Q: One lysine on the target, an acyl carrier protein from Tsukamurella, lies between a tryptophan and a glutamate of the starting antibody Fv.

The target sequence is: MEESIREIVARHGRLTRAISEVAGGDDLYSLGLTSHAAVNVMLAIEDRFAIEFPDSDMSKNTFGTMDSIVATVHRLAG

The starting design is: VH: QVQLVQSGAEVKKPGASVKVSCKASGYTFTSYSIHWVRQAPGQRLEWMGWINPGSGSTRYSQKFQDRVTITRDTSTTTAYMELSSLRSEDTAVYYCALARNGIIAEILDIWGQGTMVTVSS VL: DIVMTQSPDSLAVSLGERATINCKSSQSLFFKYRNINALAWYQQKPGQPPNLLIYWGSTRASGVPDRFSGSGSGTDFTLTISSLQAEDVAVYYCHQSLDEPLTFGGGTKVEIK

How do they meet?

A: Every structure and change in binding here is a computational prediction rather than an observation. With each chain numbered sequentially, that lysine is target K60, which packs against heavy-chain W50 and forms a salt bridge with heavy-chain E106. Nearby, heavy-chain I103 rests on a greasy target patch of A38, V39, M58 and F63.

Q: What does heavy-chain S55D do?

A: The modelled interface deteriorates sharply. This CDR-H2 serine only grazes target N61, G64 and T65, yet the mutant cannot be placed reliably. Repulsion from nearby target D27 is one possible cause.

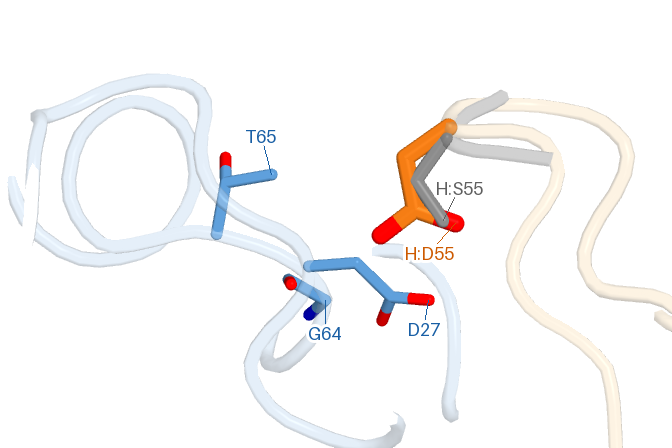
Heavy-chain S55D is overlaid on the earlier pose near target D27, G64 and T65, with the old side chain gray, the new one orange and target residues blue. Each close-up shows one of several predicted models, with close polar atoms joined by dashes; the description keeps to bonds found in a majority of the models.

Q: What about heavy-chain S57N with light-chain R34L?

A: The modelled interface deteriorates. The serine hydrogen-bonds to target D27 and touches Y29, while the arginine pairs with target D55. Leucine cannot keep that salt bridge, but the mutant's pose is uncertain and either edit could be responsible.

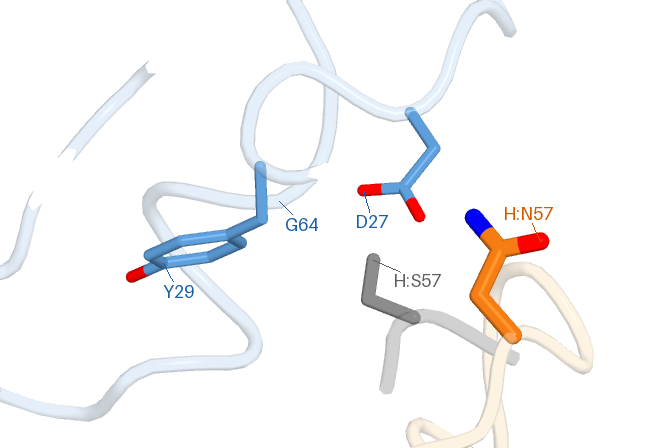
Heavy-chain S57N is shown with target D27, Y29 and G64.

Q: And heavy-chain W50V with I104T?

A: Together they make the modelled interface much worse, leaving no dependable pose. The tryptophan covers target Y29 and K60, and the isoleucine meets target S35, H36 and V39. Both replacements are smaller and probably sacrifice packing.

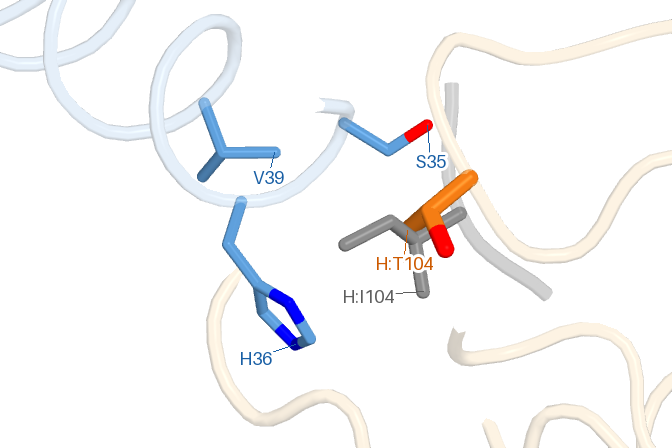
Heavy-chain I104T appears beside target S35, H36 and V39.

Q: How do heavy-chain N52D and G102T fare?

A: The modelled interface improves greatly, and this mutant becomes the template for further edits. The old residues hydrogen-bond to the target, asparagine to K60 and N61 and glycine to the M58 backbone, whereas their replacements only brush it. Heavy-chain T30 also loses its bond to target N61, and CDR-H3 sheds some packing.

In exchange, heavy-chain R59 lies against target Y29 and bonds to its backbone, and heavy-chain N101 bonds to the backbone of target K60. The benefit may come from the loops settling differently, though neither edit can be credited alone.

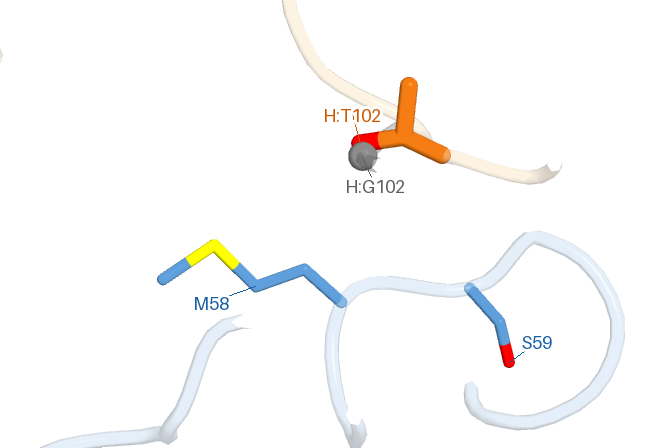
Heavy-chain G102T is shown with target M58 and S59.

Q: What happens with heavy-chain N101E on that template?

A: The modelled interface deteriorates badly. The asparagine, in CDR-H3, fits against target S59 and K60 and makes that backbone bond. Glutamate holds no lasting contact, perhaps because it is too long for the spot.

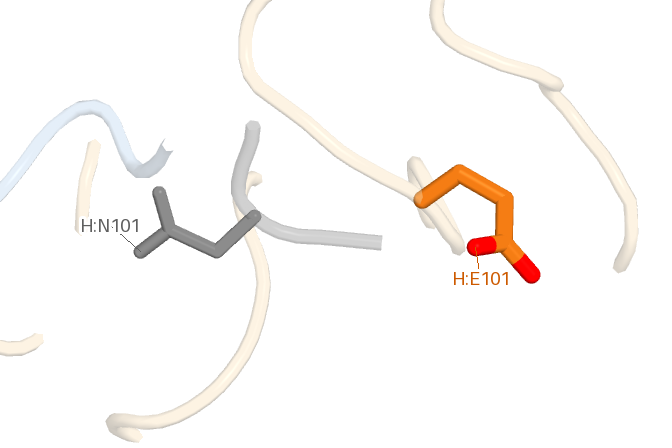
Heavy-chain N101E is shown with the old binder overlaid on the new pose and no target residue close enough to draw.

Q: And heavy-chain I34M with I104A?

A: This pair worsens the modelled interface. Neither residue at position 34, in CDR-H1, steadily touches the target. In the template, heavy-chain I104 leans on target M58, while alanine merely skims target S35 and V39. Lost hydrophobic contact is plausible, although an internal effect of the methionine remains possible.

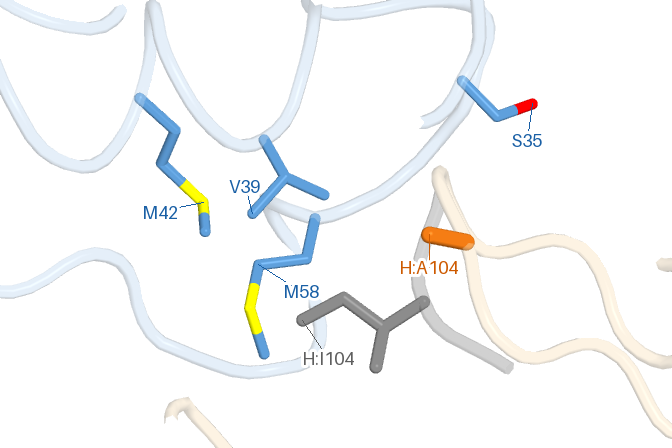
Heavy-chain I104A appears among target S35, V39, M42 and M58.

Q: What does heavy-chain T102V give?

A: A large deterioration of the modelled interface. Threonine lightly touches target M58, S59 and K60; valine grazes only M58, and heavy-chain I104 loses its packing there. The two side chains are similar in size, so the hydroxyl may help position the loop.

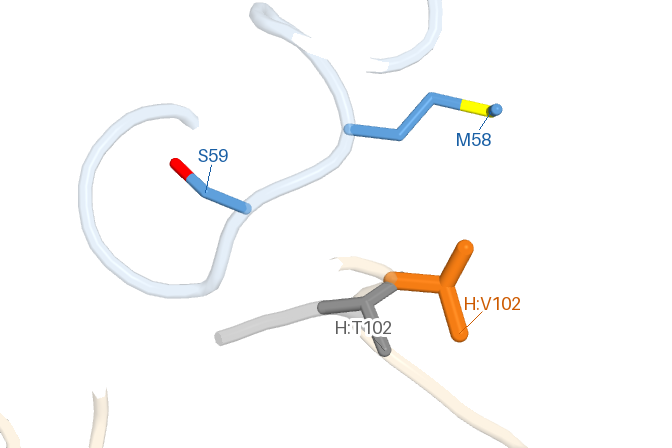
Heavy-chain T102V is drawn beside target M58 and S59.

Q: Next door, what about heavy-chain I103H?

A: The modelled interface deteriorates severely, and no reliable pose emerges. Isoleucine fills the target's hydrophobic patch while its backbone bonds to that of target M58. A polar, flat histidine ring probably suits that surface poorly.

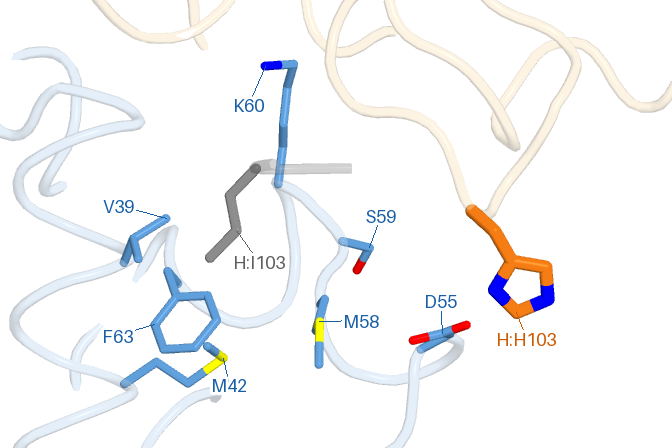
Heavy-chain I103H is overlaid on the earlier pose near target V39, M58, K60 and F63.

Q: How does heavy-chain N101S turn out?

A: The modelled interface is far poorer. Serine keeps the bond to the target K60 backbone but loses asparagine's packing on S59 and K60, and heavy-chain R59 lets go of target Y29. The hydrogen bond alone seems insufficient.

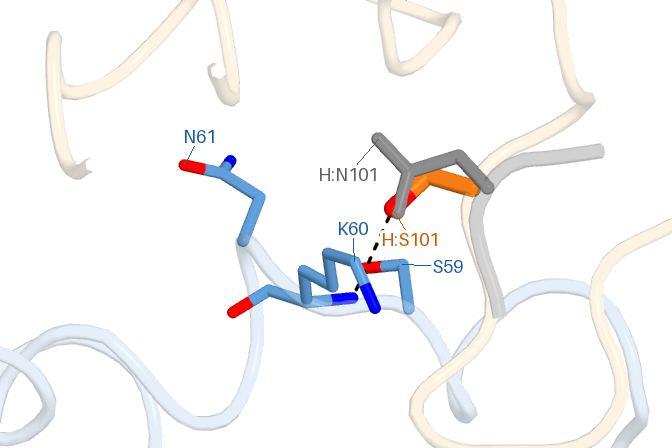
Heavy-chain N101S is shown with target S59, K60 and N61.

Q: And heavy-chain S57D?

A: It causes a steep deterioration in the modelled interface, with no trustworthy pose. Serine's hydroxyl bonds to target D27, so aspartate would probably bring two negative charges together.

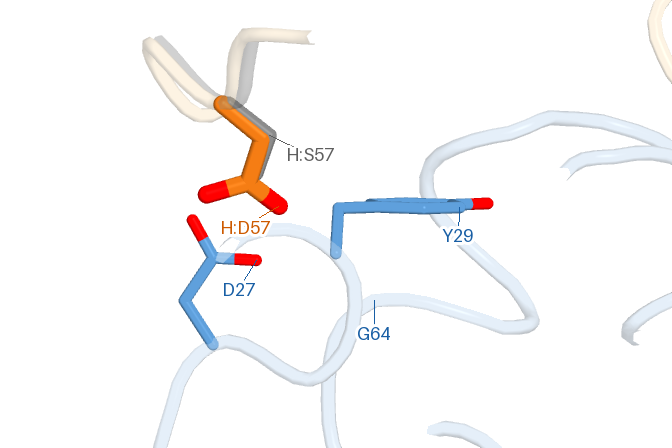
Heavy-chain S57D is overlaid on the earlier pose beside target D27, Y29 and G64.

Q: What if heavy-chain N101E comes with light-chain Y33F?

A: The modelled interface deteriorates greatly, and the mutant's placement is unclear. The asparagine's hold on target S59 and K60 is presumably lost, while the CDR-L1 tyrosine, which lies against target M42 and L43, gives up its hydroxyl. Since N101E is damaging alone, this says little about phenylalanine.

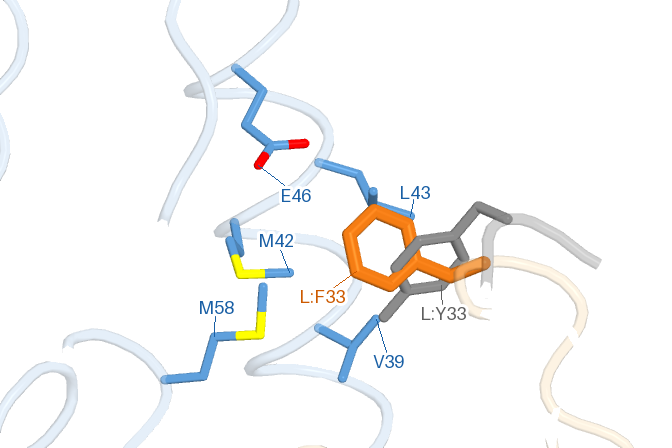
Light-chain Y33F appears with target M42, L43 and E46.

Q: What comes of heavy-chain E106S?

A: A much weaker modelled interface. The CDR-H3 glutamate forms a salt bridge with target K60, which the short, neutral serine hardly reaches. That points to the charge pair as an important anchor.

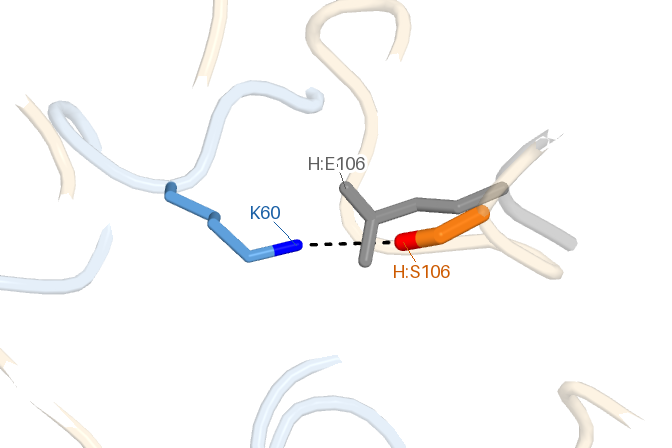
Heavy-chain E106S is shown with target K60.

Q: And heavy-chain S33D with E106W?

A: Here the modelled interface deteriorates heavily, without a settled pose. Both original residues meet target K60, the serine by packing and the glutamate by charge. Tryptophan removes that charge and may crowd the site, and the new CDR-H1 aspartate evidently does not compensate.

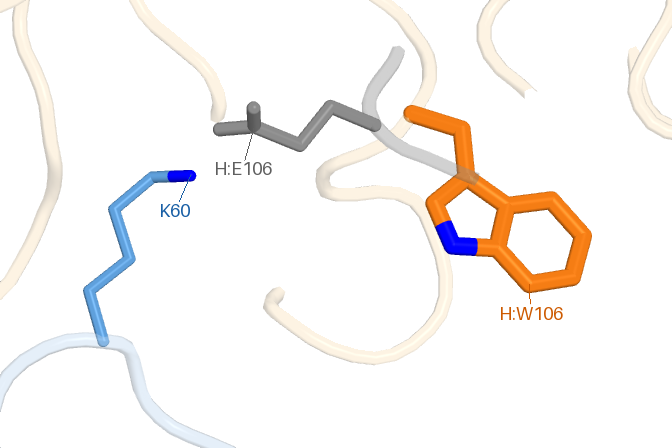
Heavy-chain E106W is overlaid on the earlier pose beside target K60.

Q: What about heavy-chain W50S alone?

A: The modelled interface worsens drastically, and the pose becomes uncertain. Serine cannot replace a broad ring lying against target Y29 and K60. A need for that surface would also fit the earlier mutant with valine here.

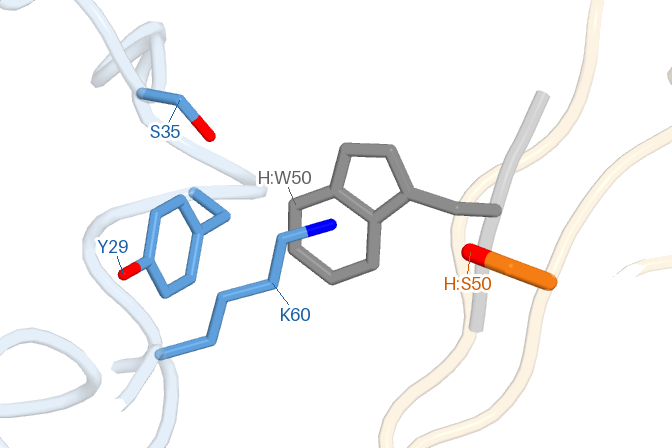
Heavy-chain W50S is drawn with target Y29, S35 and K60.

Q: How do heavy-chain S57R and T102S do?

A: The modelled interface deteriorates sharply. Arginine trades serine's hydrogen bond to target D27 for a salt bridge, and the new serine at 102 turns glancing contacts into hydrogen bonds with target M58 and K60 and packing on S59. These contacts look favorable and do not explain the result.

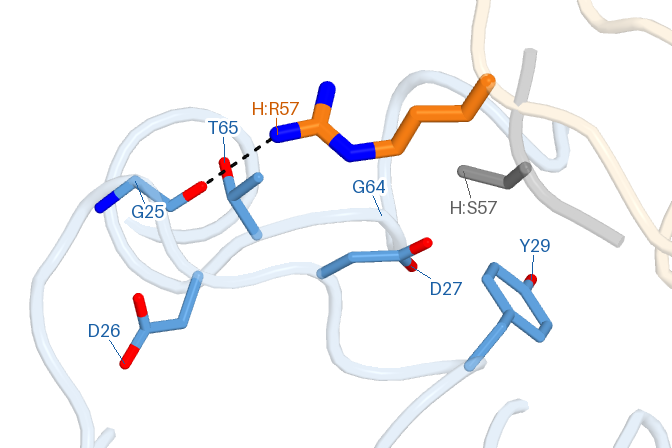
Heavy-chain S57R appears near target D26, D27 and Y29.

Q: And heavy-chain N101D with I104A?

A: The modelled interface deteriorates. Aspartate keeps the contact with target S59 and the bond to the K60 backbone, but no longer packs against K60. Alanine gives up target M58, as does heavy-chain I103. The setback is milder than with N101E, suggesting that shape matters more than charge at 101, though the paired edit clouds the comparison.

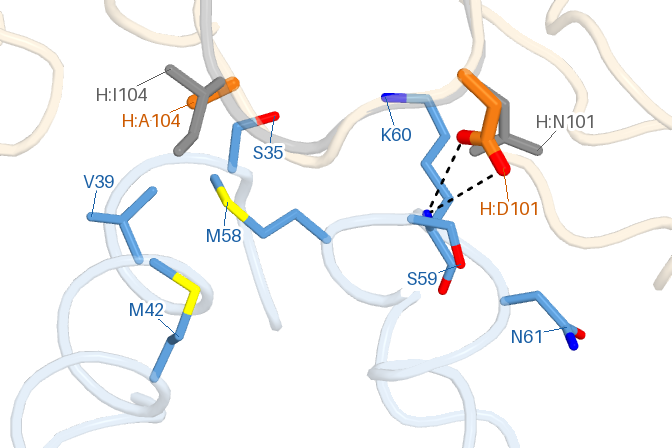
Heavy-chain N101D and I104A are shown with target S35, V39, M58, S59 and K60.

Q: What does heavy-chain I103S do?

A: It leaves the modelled interface far worse, with no convincing pose. A small polar side chain probably cannot cover target A38, V39, M58 and F63 as isoleucine does. Like histidine, it argues for a nonpolar residue here.

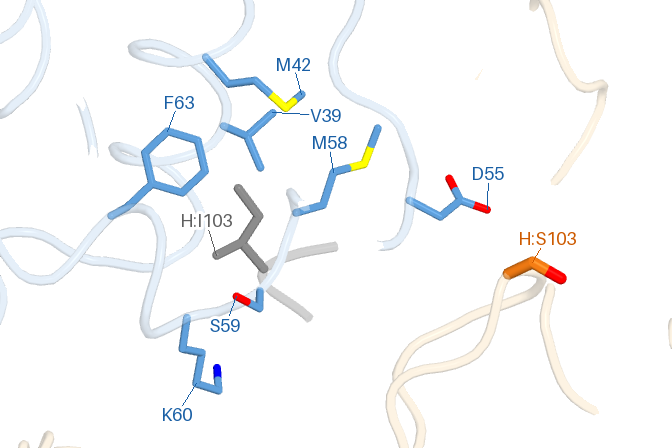
Heavy-chain I103S is overlaid on the earlier pose near target V39, M58 and F63.

Q: And heavy-chain R59K?

A: The modelled interface improves, and the edit joins the template. Arginine, in CDR-H2, rests on target Y29 and bonds to its backbone; lysine drops the packing but bonds to the backbones of both target Y29 and L33. Light-chain D99 also gains a salt bridge with target R14 and hydrogen bonds to target T34 and S35. The slimmer side chain may let CDR-L3 settle closer.

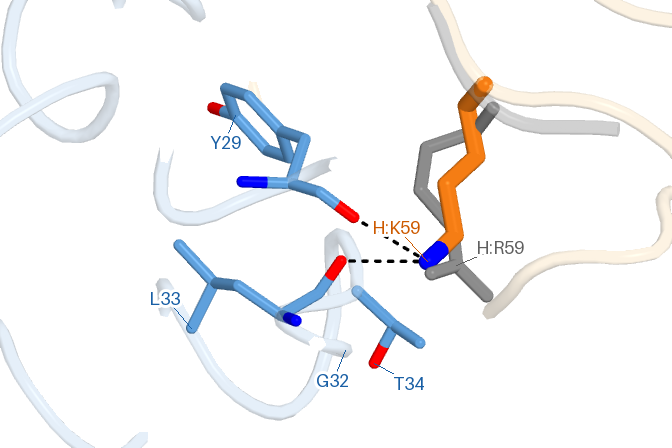
Heavy-chain R59K is shown with target Y29, G32, L33 and T34.

Q: Which design is best overall?

A: The one carrying heavy-chain N52D, R59K and G102T, whose modelled interface is confidently placed and far better than the starting one.

Its sequence is: VH: QVQLVQSGAEVKKPGASVKVSCKASGYTFTSYSIHWVRQAPGQRLEWMGWIDPGSGSTKYSQKFQDRVTITRDTSTTTAYMELSSLRSEDTAVYYCALARNTIIAEILDIWGQGTMVTVSS VL: DIVMTQSPDSLAVSLGERATINCKSSQSLFFKYRNINALAWYQQKPGQPPNLLIYWGSTRASGVPDRFSGSGSGTDFTLTISSLQAEDVAVYYCHQSLDEPLTFGGGTKVEIK

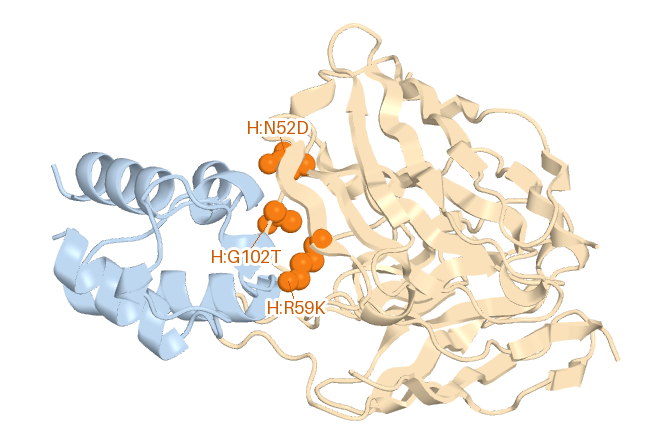
The whole final complex shows the target in pale blue and the binder in pale orange, with side chains that differ from the start as orange spheres.

Q: So what does this target want from a binder?

A: The predictions favor surrounding target K60 with a heavy-chain aromatic ring at 50, an asparagine at 101 and an acid at 106. For the target's greasy patch they favor isoleucine at heavy-chain 103, probably backed by hydrophobic bulk at 104. Elsewhere on the heavy chain, they prefer serine at 57 facing target D27, lysine at 59 reaching the target backbone, and threonine at 102.

Light-chain F31 and Y33 add aromatic packing, while light-chain R34 and D99 pair with target D55 and R14, though no mutant isolates their contributions. The predictions disfavor acids near target D27, shrinking the residues around target K60, and polar side chains on the hydrophobic patch.